Interviewer: The target is a DUF488 domain-containing protein from Nitrospirota.

Target sequence: MRLITRSFDNIPPEDQGYTVYAISTTKPQRYRDVTILWLFVPTYDAQIEYNKTKDSNKLNERMITILKHRASAIEDWVKSNSNAKICLVCWENLASCHRKLVADAIREAGEKAGVSVIVDIG

Starting nanobody, numbered sequentially: QVQLVETGGGLVQPGGSLRLSCTASGFISSNAVITWYRQAPGKQRELVAVIIGSNAETNYTDSVRGRFTISRDNTKNMVYLQMNSLKPEDTAVYYCNVQVGDSWGQGTQVTVSS

Structure prediction before any mutation:
């Protein structure tokens, strides 16, 4: 598996062969057709809390817990995508560490599943 | 990779209830991410509910929270959407989706009209 993470402004050109997924509930209008991968999106209550407080550190704490609860689902997803090239995208400022936490969870799931995961966080 | 069939749609009066079912052919992991989406005429497809894992985590869009319930029966390979207190604004085609392999059903029509 080859995984990259990017902002919406840095999506790789199509000829690089990445399948692109959004990991945010909102998308720029020009990318409205990008599929949302709900597996890596914050829960509704975490999103509501962040919108009220703008506390990125608290959102990141919530995301760590969320991703731990989803660990078995992430492992199954990694097995199903073991030969894929995947780009995960979100907003540059949306809890700016969120895509880093997701990449870490995928790498851990790959280790447990015996799947090689090559990661490039951007 | 798996085939999904939605059933249980129909015509119902405001305040009524419907139960939608999503039946899968083939294996779906108990850890799968399964969503219900809906699409009203002239609108984009919108999220309704999601269930992650063996009923471990559910989430809902604001407009249905407290009225709709997503659930799963792993022994029957089925996912349900119980819809209560239906409103005309809930009128749409309802789709289920499994994110592993990104499989979609053909949808079931729900019409809420007096």
């Amino acid at each position: 598996m080859r995984l990259i993470t990017r902002s919406f402004d840095n999506i790789p050109p199509e000829d690089q062969g990445y399948t692109v997924y959004a990991i945010s509930t909102t998308k720029p209008q020009r990318y409205r057709d990008v599929t949302i991968l709900w597996l890596f999106v914050p829960t509704y209550d975490a999103q509501i809390e962040y919108n009220k407080t703008k506390d990125s550190n608290k959102l990141n704490e919530r995301m760590i817990t969320i991703l731990k609860h989803r660990a078995s689902a992430i492992e199954d997803w990694v097995k199903s995508n073991s030969n894929a090239k995947i780009c995960l995208v979100c907003w540059e400022n949306l809890a700016s560490c969120h895509r880093k936490l997701v990449a870490d969870a995928i790498r851990e799931a790959g280790e447990k599943a015996g799947v090689s995961v090559i990661v490039d966080i951007g | 990779q798996v085939q999904l069939v939605e059933t249980g749609g129909g015509l119902v009066q405001p305040g009524g209830s419907l139960r939608l079912s999503c039946t899968a052919s083939g294996f779906i992991s108990s850890n799968a991410v399964i969503t219900w989406y809906r699409q009203a005429p002239g609108k984009q497809r919108e999220l309704v509910a999601v269930i992650i894992g063996s009923n471990a985590e559910t989430n809902y869009t604001d407009s249905v929270r407290g009225r709709f319930t997503i659930s799963r029966d792993n022994t029957k390979n089925m996912v349900y959407l119980q819809m209560n207190s239906l409103k005309p604004e809930d009128t749409a085609v309802y789709y289920c989706n499994v994110q592993v392999g990104d499989s979609w059903g053909q949808g079931t029509q729900v019409t809420v009209s007096s």

Every structure and binding outcome here is computed, not measured.

Step one makes Ser29→Tyr and Ile52→Gln in the binder. Ser29 hydrogen-bonds to the target's Asp76, and Ile52 rests against its Trp38 and Arg70. How does predicted affinity change?

Designer: It falls sharply. No reliable pose emerges, so neither mutation can be singled out. The starting sequence remains the working design.

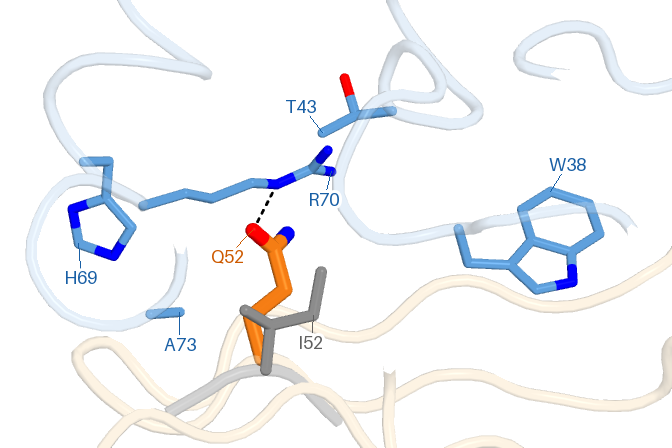
Ile52→Gln near Trp38 and Arg70, with the old side chain gray, the new one orange and target residues blue. These views use one predicted model apiece and draw its polar contacts as dashes; a bond that most other predictions lack is treated as absent in the text.

Interviewer: Binder Asn59, in CDR2, lies against the target's Trp38. Would Asn59→Arg hurt the grip?

Designer: No, it is predicted to improve it, and joins the working design. Arginine keeps that contact, reaches the target's Tyr44 and hydrogen-bonds to its Pro42 backbone. The extra reach probably outweighs binder Ile52 losing Trp38.

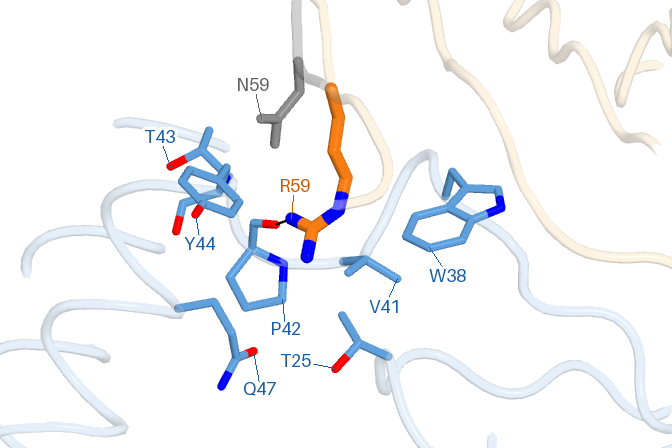
Asn59→Arg with target Trp38, Pro42 and Tyr44.

Interviewer: Next, Arg59→Val comes with Glu57→Gln, at a residue salt-bridged to the target's Arg70. These would impair recognition. True?

Designer: True, predicted recognition suffers badly, so neither stays. Gln57 hydrogen-bonds to target Arg70 and touches Thr43, but lacks the charge. Val59 retains only the target's Trp38. Both losses may contribute.

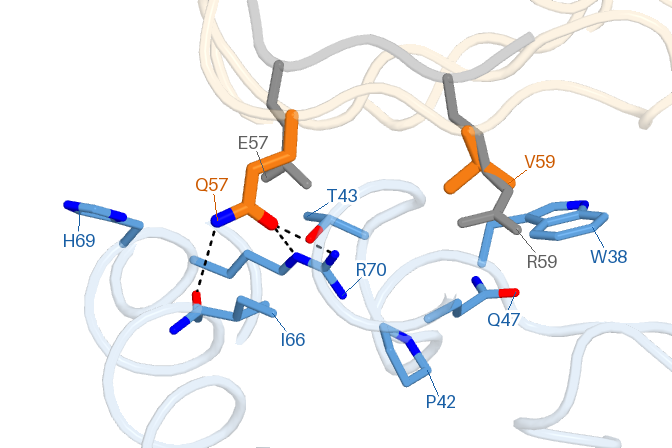
Arg59→Val and Glu57→Gln with target Trp38, Pro42 and Arg70.

Interviewer: Now Glu57→Gln is paired with Ser29→Gly, changing the partners of target Arg70 and Asp76. What happens to affinity?

Designer: Predicted affinity falls, and the pair is dropped. Gly29 makes no lasting contact, and Gln57 again offers a neutral hydrogen bond in place of a salt bridge. Either could explain it.

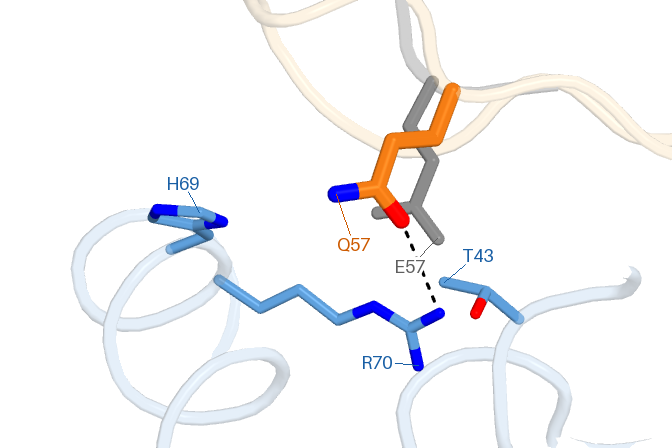
Glu57→Gln with target Thr43, His69 and Arg70.

Interviewer: Take Val33→Ala, Thr35→Ile and Gln99→Lys. On the target, Val33 touches Leu39, Thr35 grazes Trp38, and Gln99 contacts Leu37 while hydrogen-bonding to the Ile36 and Trp38 backbone. Would the grip suffer?

Designer: Yes, severely, by the prediction, and all are discarded. There is no trustworthy pose to explain it, though lysine cannot reproduce an amide's ability to both donate and accept hydrogen bonds.

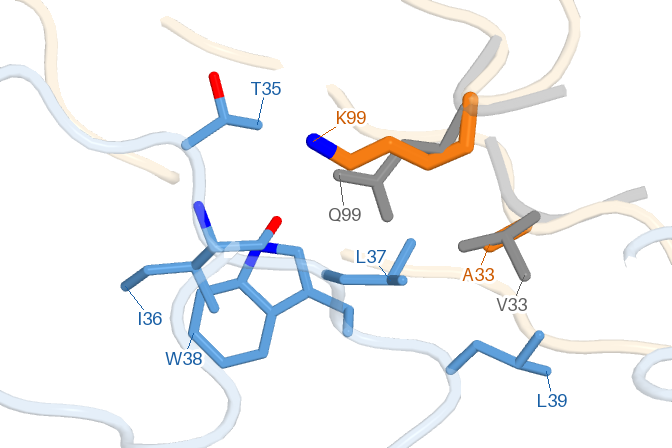
Gln99→Lys and Val33→Ala laid onto the earlier pose, with target Ile36, Leu37, Trp38 and Leu39.

Interviewer: Consider Val50→Arg, Ile52→Asn and Arg59→Asn. Val50 and Arg59 both meet target Trp38, and Ile52 meets Arg70. Recognition would be impaired. True?

Designer: True, the predicted loss is large, and the working design stands. The binder cannot be placed with confidence. Putting polar groups at two greasy positions may be costly, but the helpful arginine disappears too.

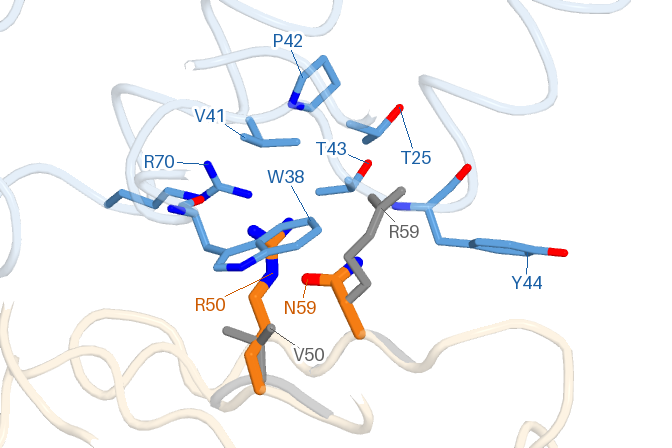
Arg59→Asn and Val50→Arg laid onto the earlier pose, with target Trp38, Tyr44 and Arg70.

Interviewer: What do Asn31→Ser and Val100→Tyr do to affinity? Asn31 contacts the target's Ser72 and Ala73 and hydrogen-bonds to Asp76, while Val100 only brushes its Ser80.

Designer: Predicted affinity holds steady, and neither is adopted. Ser31 loses the hydrogen bond. Tyr100 lies along the target helix at Asp76, Trp77 and Ser80, bonding to the Ala73 backbone. Gain and loss may cancel.

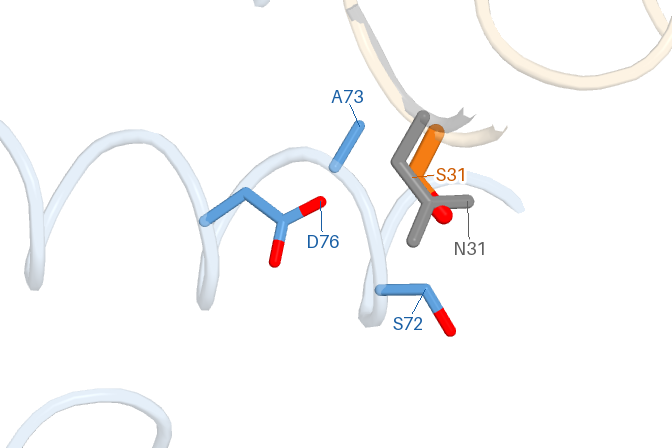
Asn31→Ser with target Ser72, Ala73 and Asp76.

Interviewer: Would Val33→Met with Ile52→Gln hurt the grip? The old residues touch target Leu39 and Arg70, respectively.

Designer: Yes, modelled binding weakens greatly, so both go. Again no dependable pose appears. Every variant so far with a polar residue at binder position 52 fares this way, which suggests a hydrophobic preference, though none isolates it.

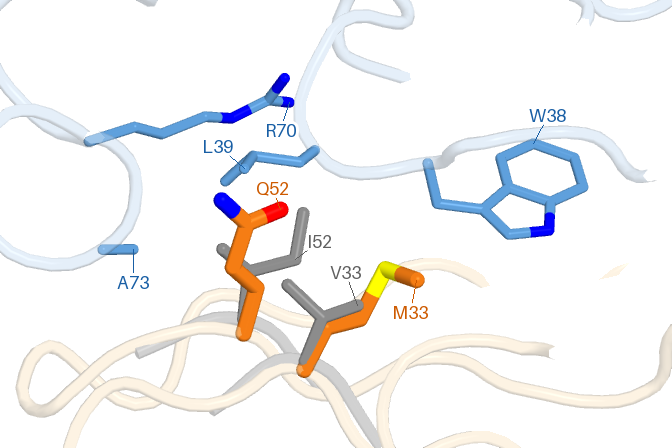
Ile52→Gln and Val33→Met laid onto the earlier pose, with target Trp38, Leu39 and Arg70.

Interviewer: Thr35 skims the target's Trp38, and Val50 sits against it. Thr35→Val with Val50→Ala would impair recognition. True?

Designer: Not true; predicted recognition stays about level, and the working design is unchanged. Val35 now meets the tryptophan while Ala50 lets go, so one hydrophobic contact seems to substitute for another.

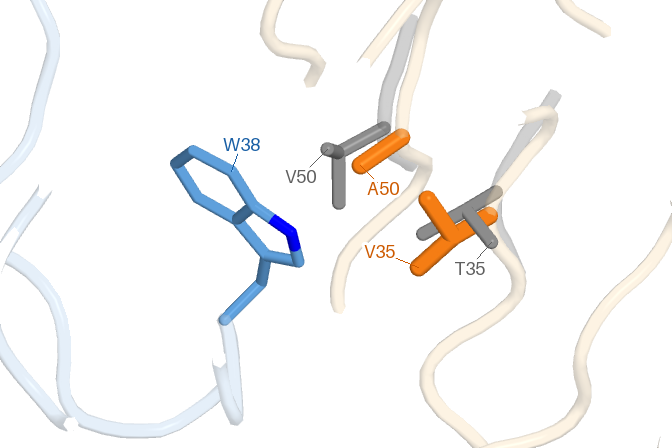
Thr35→Val and Val50→Ala with target Trp38.

Interviewer: Next are Arg59→Met and Gln99→Leu, at residues that hydrogen-bond to the target's backbone, the first at Pro42 and the second at Ile36 and Trp38. Describe the change in affinity.

Designer: Predicted affinity drops steeply, and neither is kept. Met59 touches only target Trp38, while Leu99 nestles against Leu37, Leu39 and Trp77. The backbone bonds vanish, as does binder Asn31's bond to target Asp76, and greasy contact apparently cannot compensate.

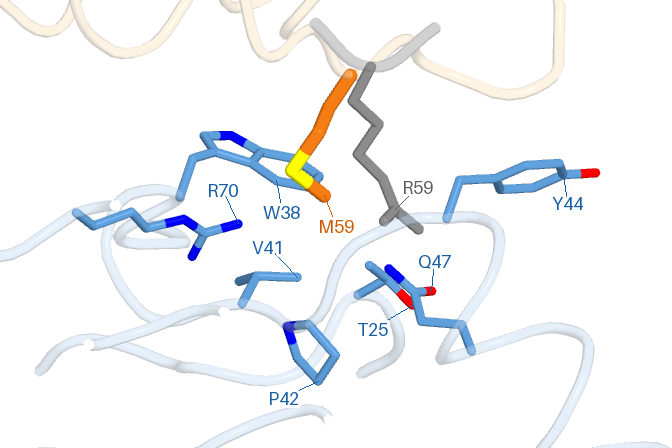
Arg59→Met with target Trp38, Pro42 and Tyr44.

Interviewer: Now come Asn55→Phe, Gln99→Asn and Val100→Tyr. Asn55 grazes target His69, Gln99 holds the backbone around Leu37, and Val100 brushes Ser80. Would these hurt the grip?

Designer: No, the predicted grip improves, giving a new working design. The pose shifts. Tyr100 takes over the bonds to the target's Ile36 and Trp38 backbone, lies against Tyr21, Thr35 and Leu37, and bonds to Tyr21 through its own backbone. Asn99 moves to the target helix, hydrogen-bonding to Asp76, Ser80 and Asn81 and touching Trp77. Phe55 still only grazes His69. Tyr100 brought no net gain alongside Ser31, so the benefit may depend on this combination.

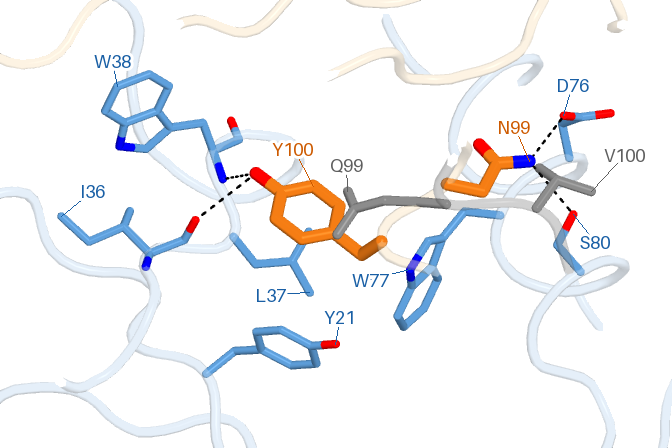
Gln99→Asn and Val100→Tyr, the old binder laid onto the new pose, with target Tyr21, Ile36, Trp38, Asp76 and Ser80.

Interviewer: Arg59→Asn and Tyr100→Gly alter the residues that reach target Tyr44 and Tyr21. They would impair recognition. True?

Designer: True, predicted recognition is far poorer, so both are set aside. Asn59 keeps only target Trp38, and Gly100 only its backbone bond to Tyr21. Losing both side chains' packing and hydrogen bonds is the likely cause.

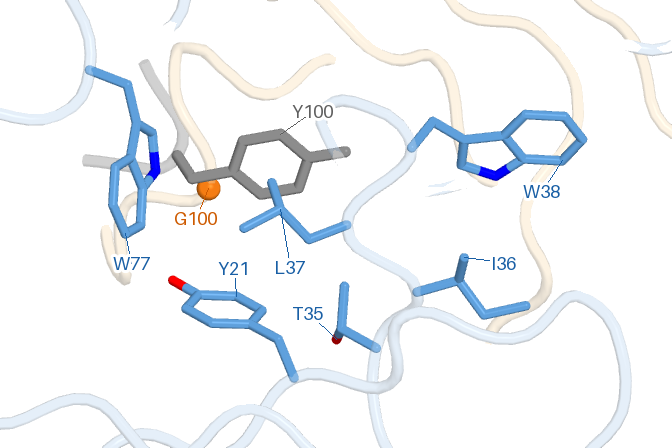
Tyr100→Gly with target Tyr21, Thr35, Ile36, Leu37 and Trp38.

Interviewer: How does affinity respond to Ser29→His, Asn31→His and Phe55→Thr? On the target, Ser29 bonds to Asp76, Asn31 touches Ser72 and Asp76, and Phe55 skims His69.

Designer: It is predicted to fall, and none carries forward. His29 touches target Asp76 without a hydrogen bond, and His31 keeps only Ser72. Thr55 settles against His69 and Arg70, but that may not offset the looser hold on the aspartate.

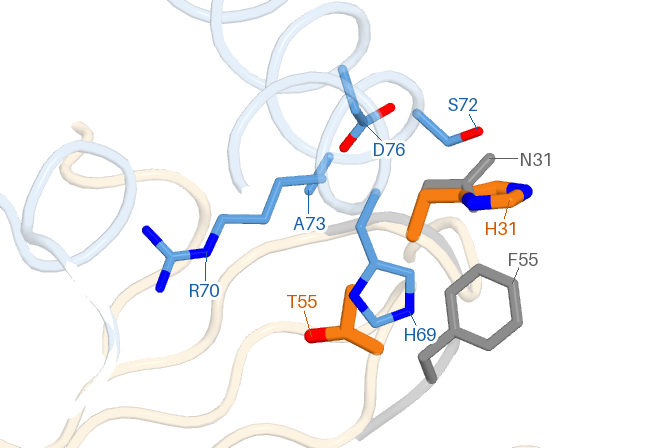
Asn31→His and Phe55→Thr with target His69, Arg70, Ser72 and Asp76.

Interviewer: Would Tyr100→Val alone hurt the grip? The tyrosine spans target Tyr21 and the loop from Thr35 to Trp38.

Designer: Yes, predicted binding weakens greatly, so tyrosine stays. Valine reaches only target Leu37, and binder Asn99 loses its bond to target Asp76. This isolates Tyr100, whose ring and hydroxyl seem to anchor the shifted pose.

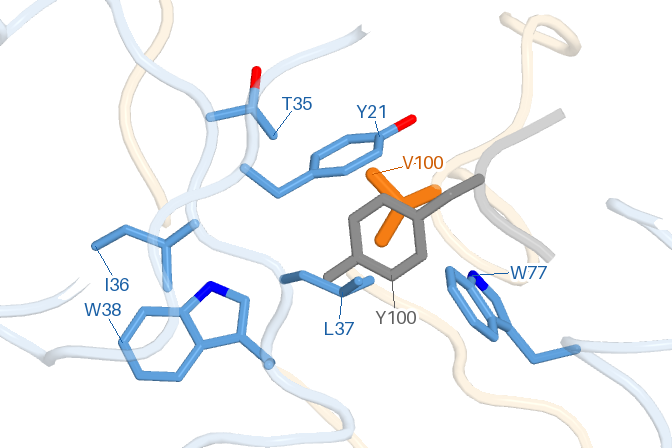
Tyr100→Val with target Tyr21, Thr35, Ile36, Leu37 and Trp38.

Interviewer: Ser29→Glu changes a hydrogen-bond partner of the target's Asp76. It would impair recognition. True?

Designer: True, the computed decline is large, and serine remains. Glutamate puts a negative charge beside that aspartate, so repulsion probably adds to the cost of the lost bond.

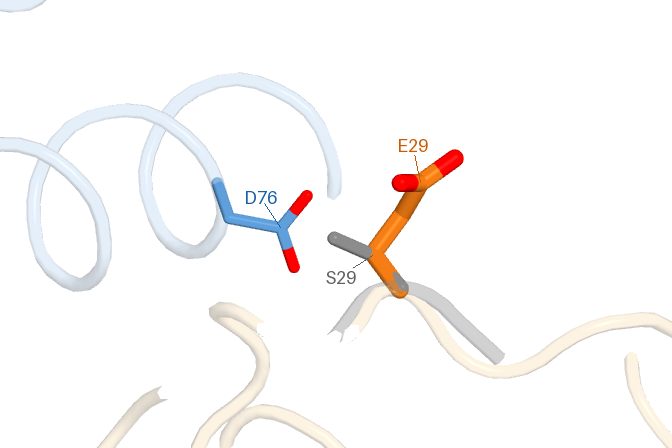
Ser29→Glu with target Asp76.

Interviewer: Take Ile34→Leu and Arg59→Tyr. Ile34 has no stable contact, while Arg59 meets target Trp38, Tyr44 and the Pro42 backbone. What happens to affinity?

Designer: Predicted affinity rises, and both enter the working design. Tyr59 lies against the target's Trp38, Thr43 and Tyr44 and hydrogen-bonds to Arg70, while binder Ile52 regains Trp38. A ring with a polar tip plausibly suits this aromatic patch. Leu34 stays off the target, though an indirect contribution is possible.

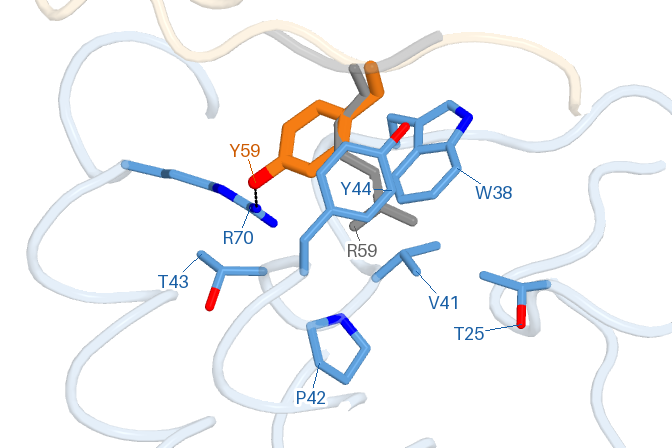
Arg59→Tyr with target Trp38, Thr43, Tyr44 and Arg70.

Interviewer: Which design is best overall?

Designer: That one, carrying Ile34→Leu, Asn55→Phe, Asn59→Tyr, Gln99→Asn and Val100→Tyr. Its predicted binding is far better than the start's, with a confidently modelled interface.

Final sequence: QVQLVETGGGLVQPGGSLRLSCTASGFISSNAVLTWYRQAPGKQRELVAVIIGSFAETYYTDSVRGRFTISRDNTKNMVYLQMNSLKPEDTAVYYCNVNYGDSWGQGTQVTVSS

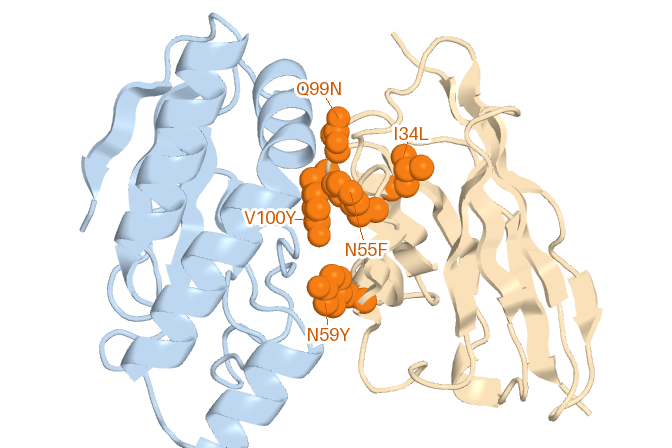
The final complex, target pale blue and binder pale orange, with side chains that differ from the start as orange spheres.

Interviewer: What does this target want from a binder?

Designer: The predictions favor tyrosine at binder position 100, covering target Tyr21 and bonding to the Ile36 and Trp38 backbone, with Asn99 engaging the nearby helix. Position 59 does best with a long side chain that both packs and hydrogen-bonds, such as tyrosine or arginine. The target's Asp76 appears to prefer a small neutral donor like binder Ser29. With less certainty, its Arg70 favors an acidic partner at 57, and its Trp38 hydrophobic neighbors such as binder Ile52.

The predictions argue against negative charge at binder position 29 and against shrinking Tyr100. From combined mutations only, they also discourage polar residues at 52 and purely greasy replacements for the hydrogen-bonding side chains at 59 and 99.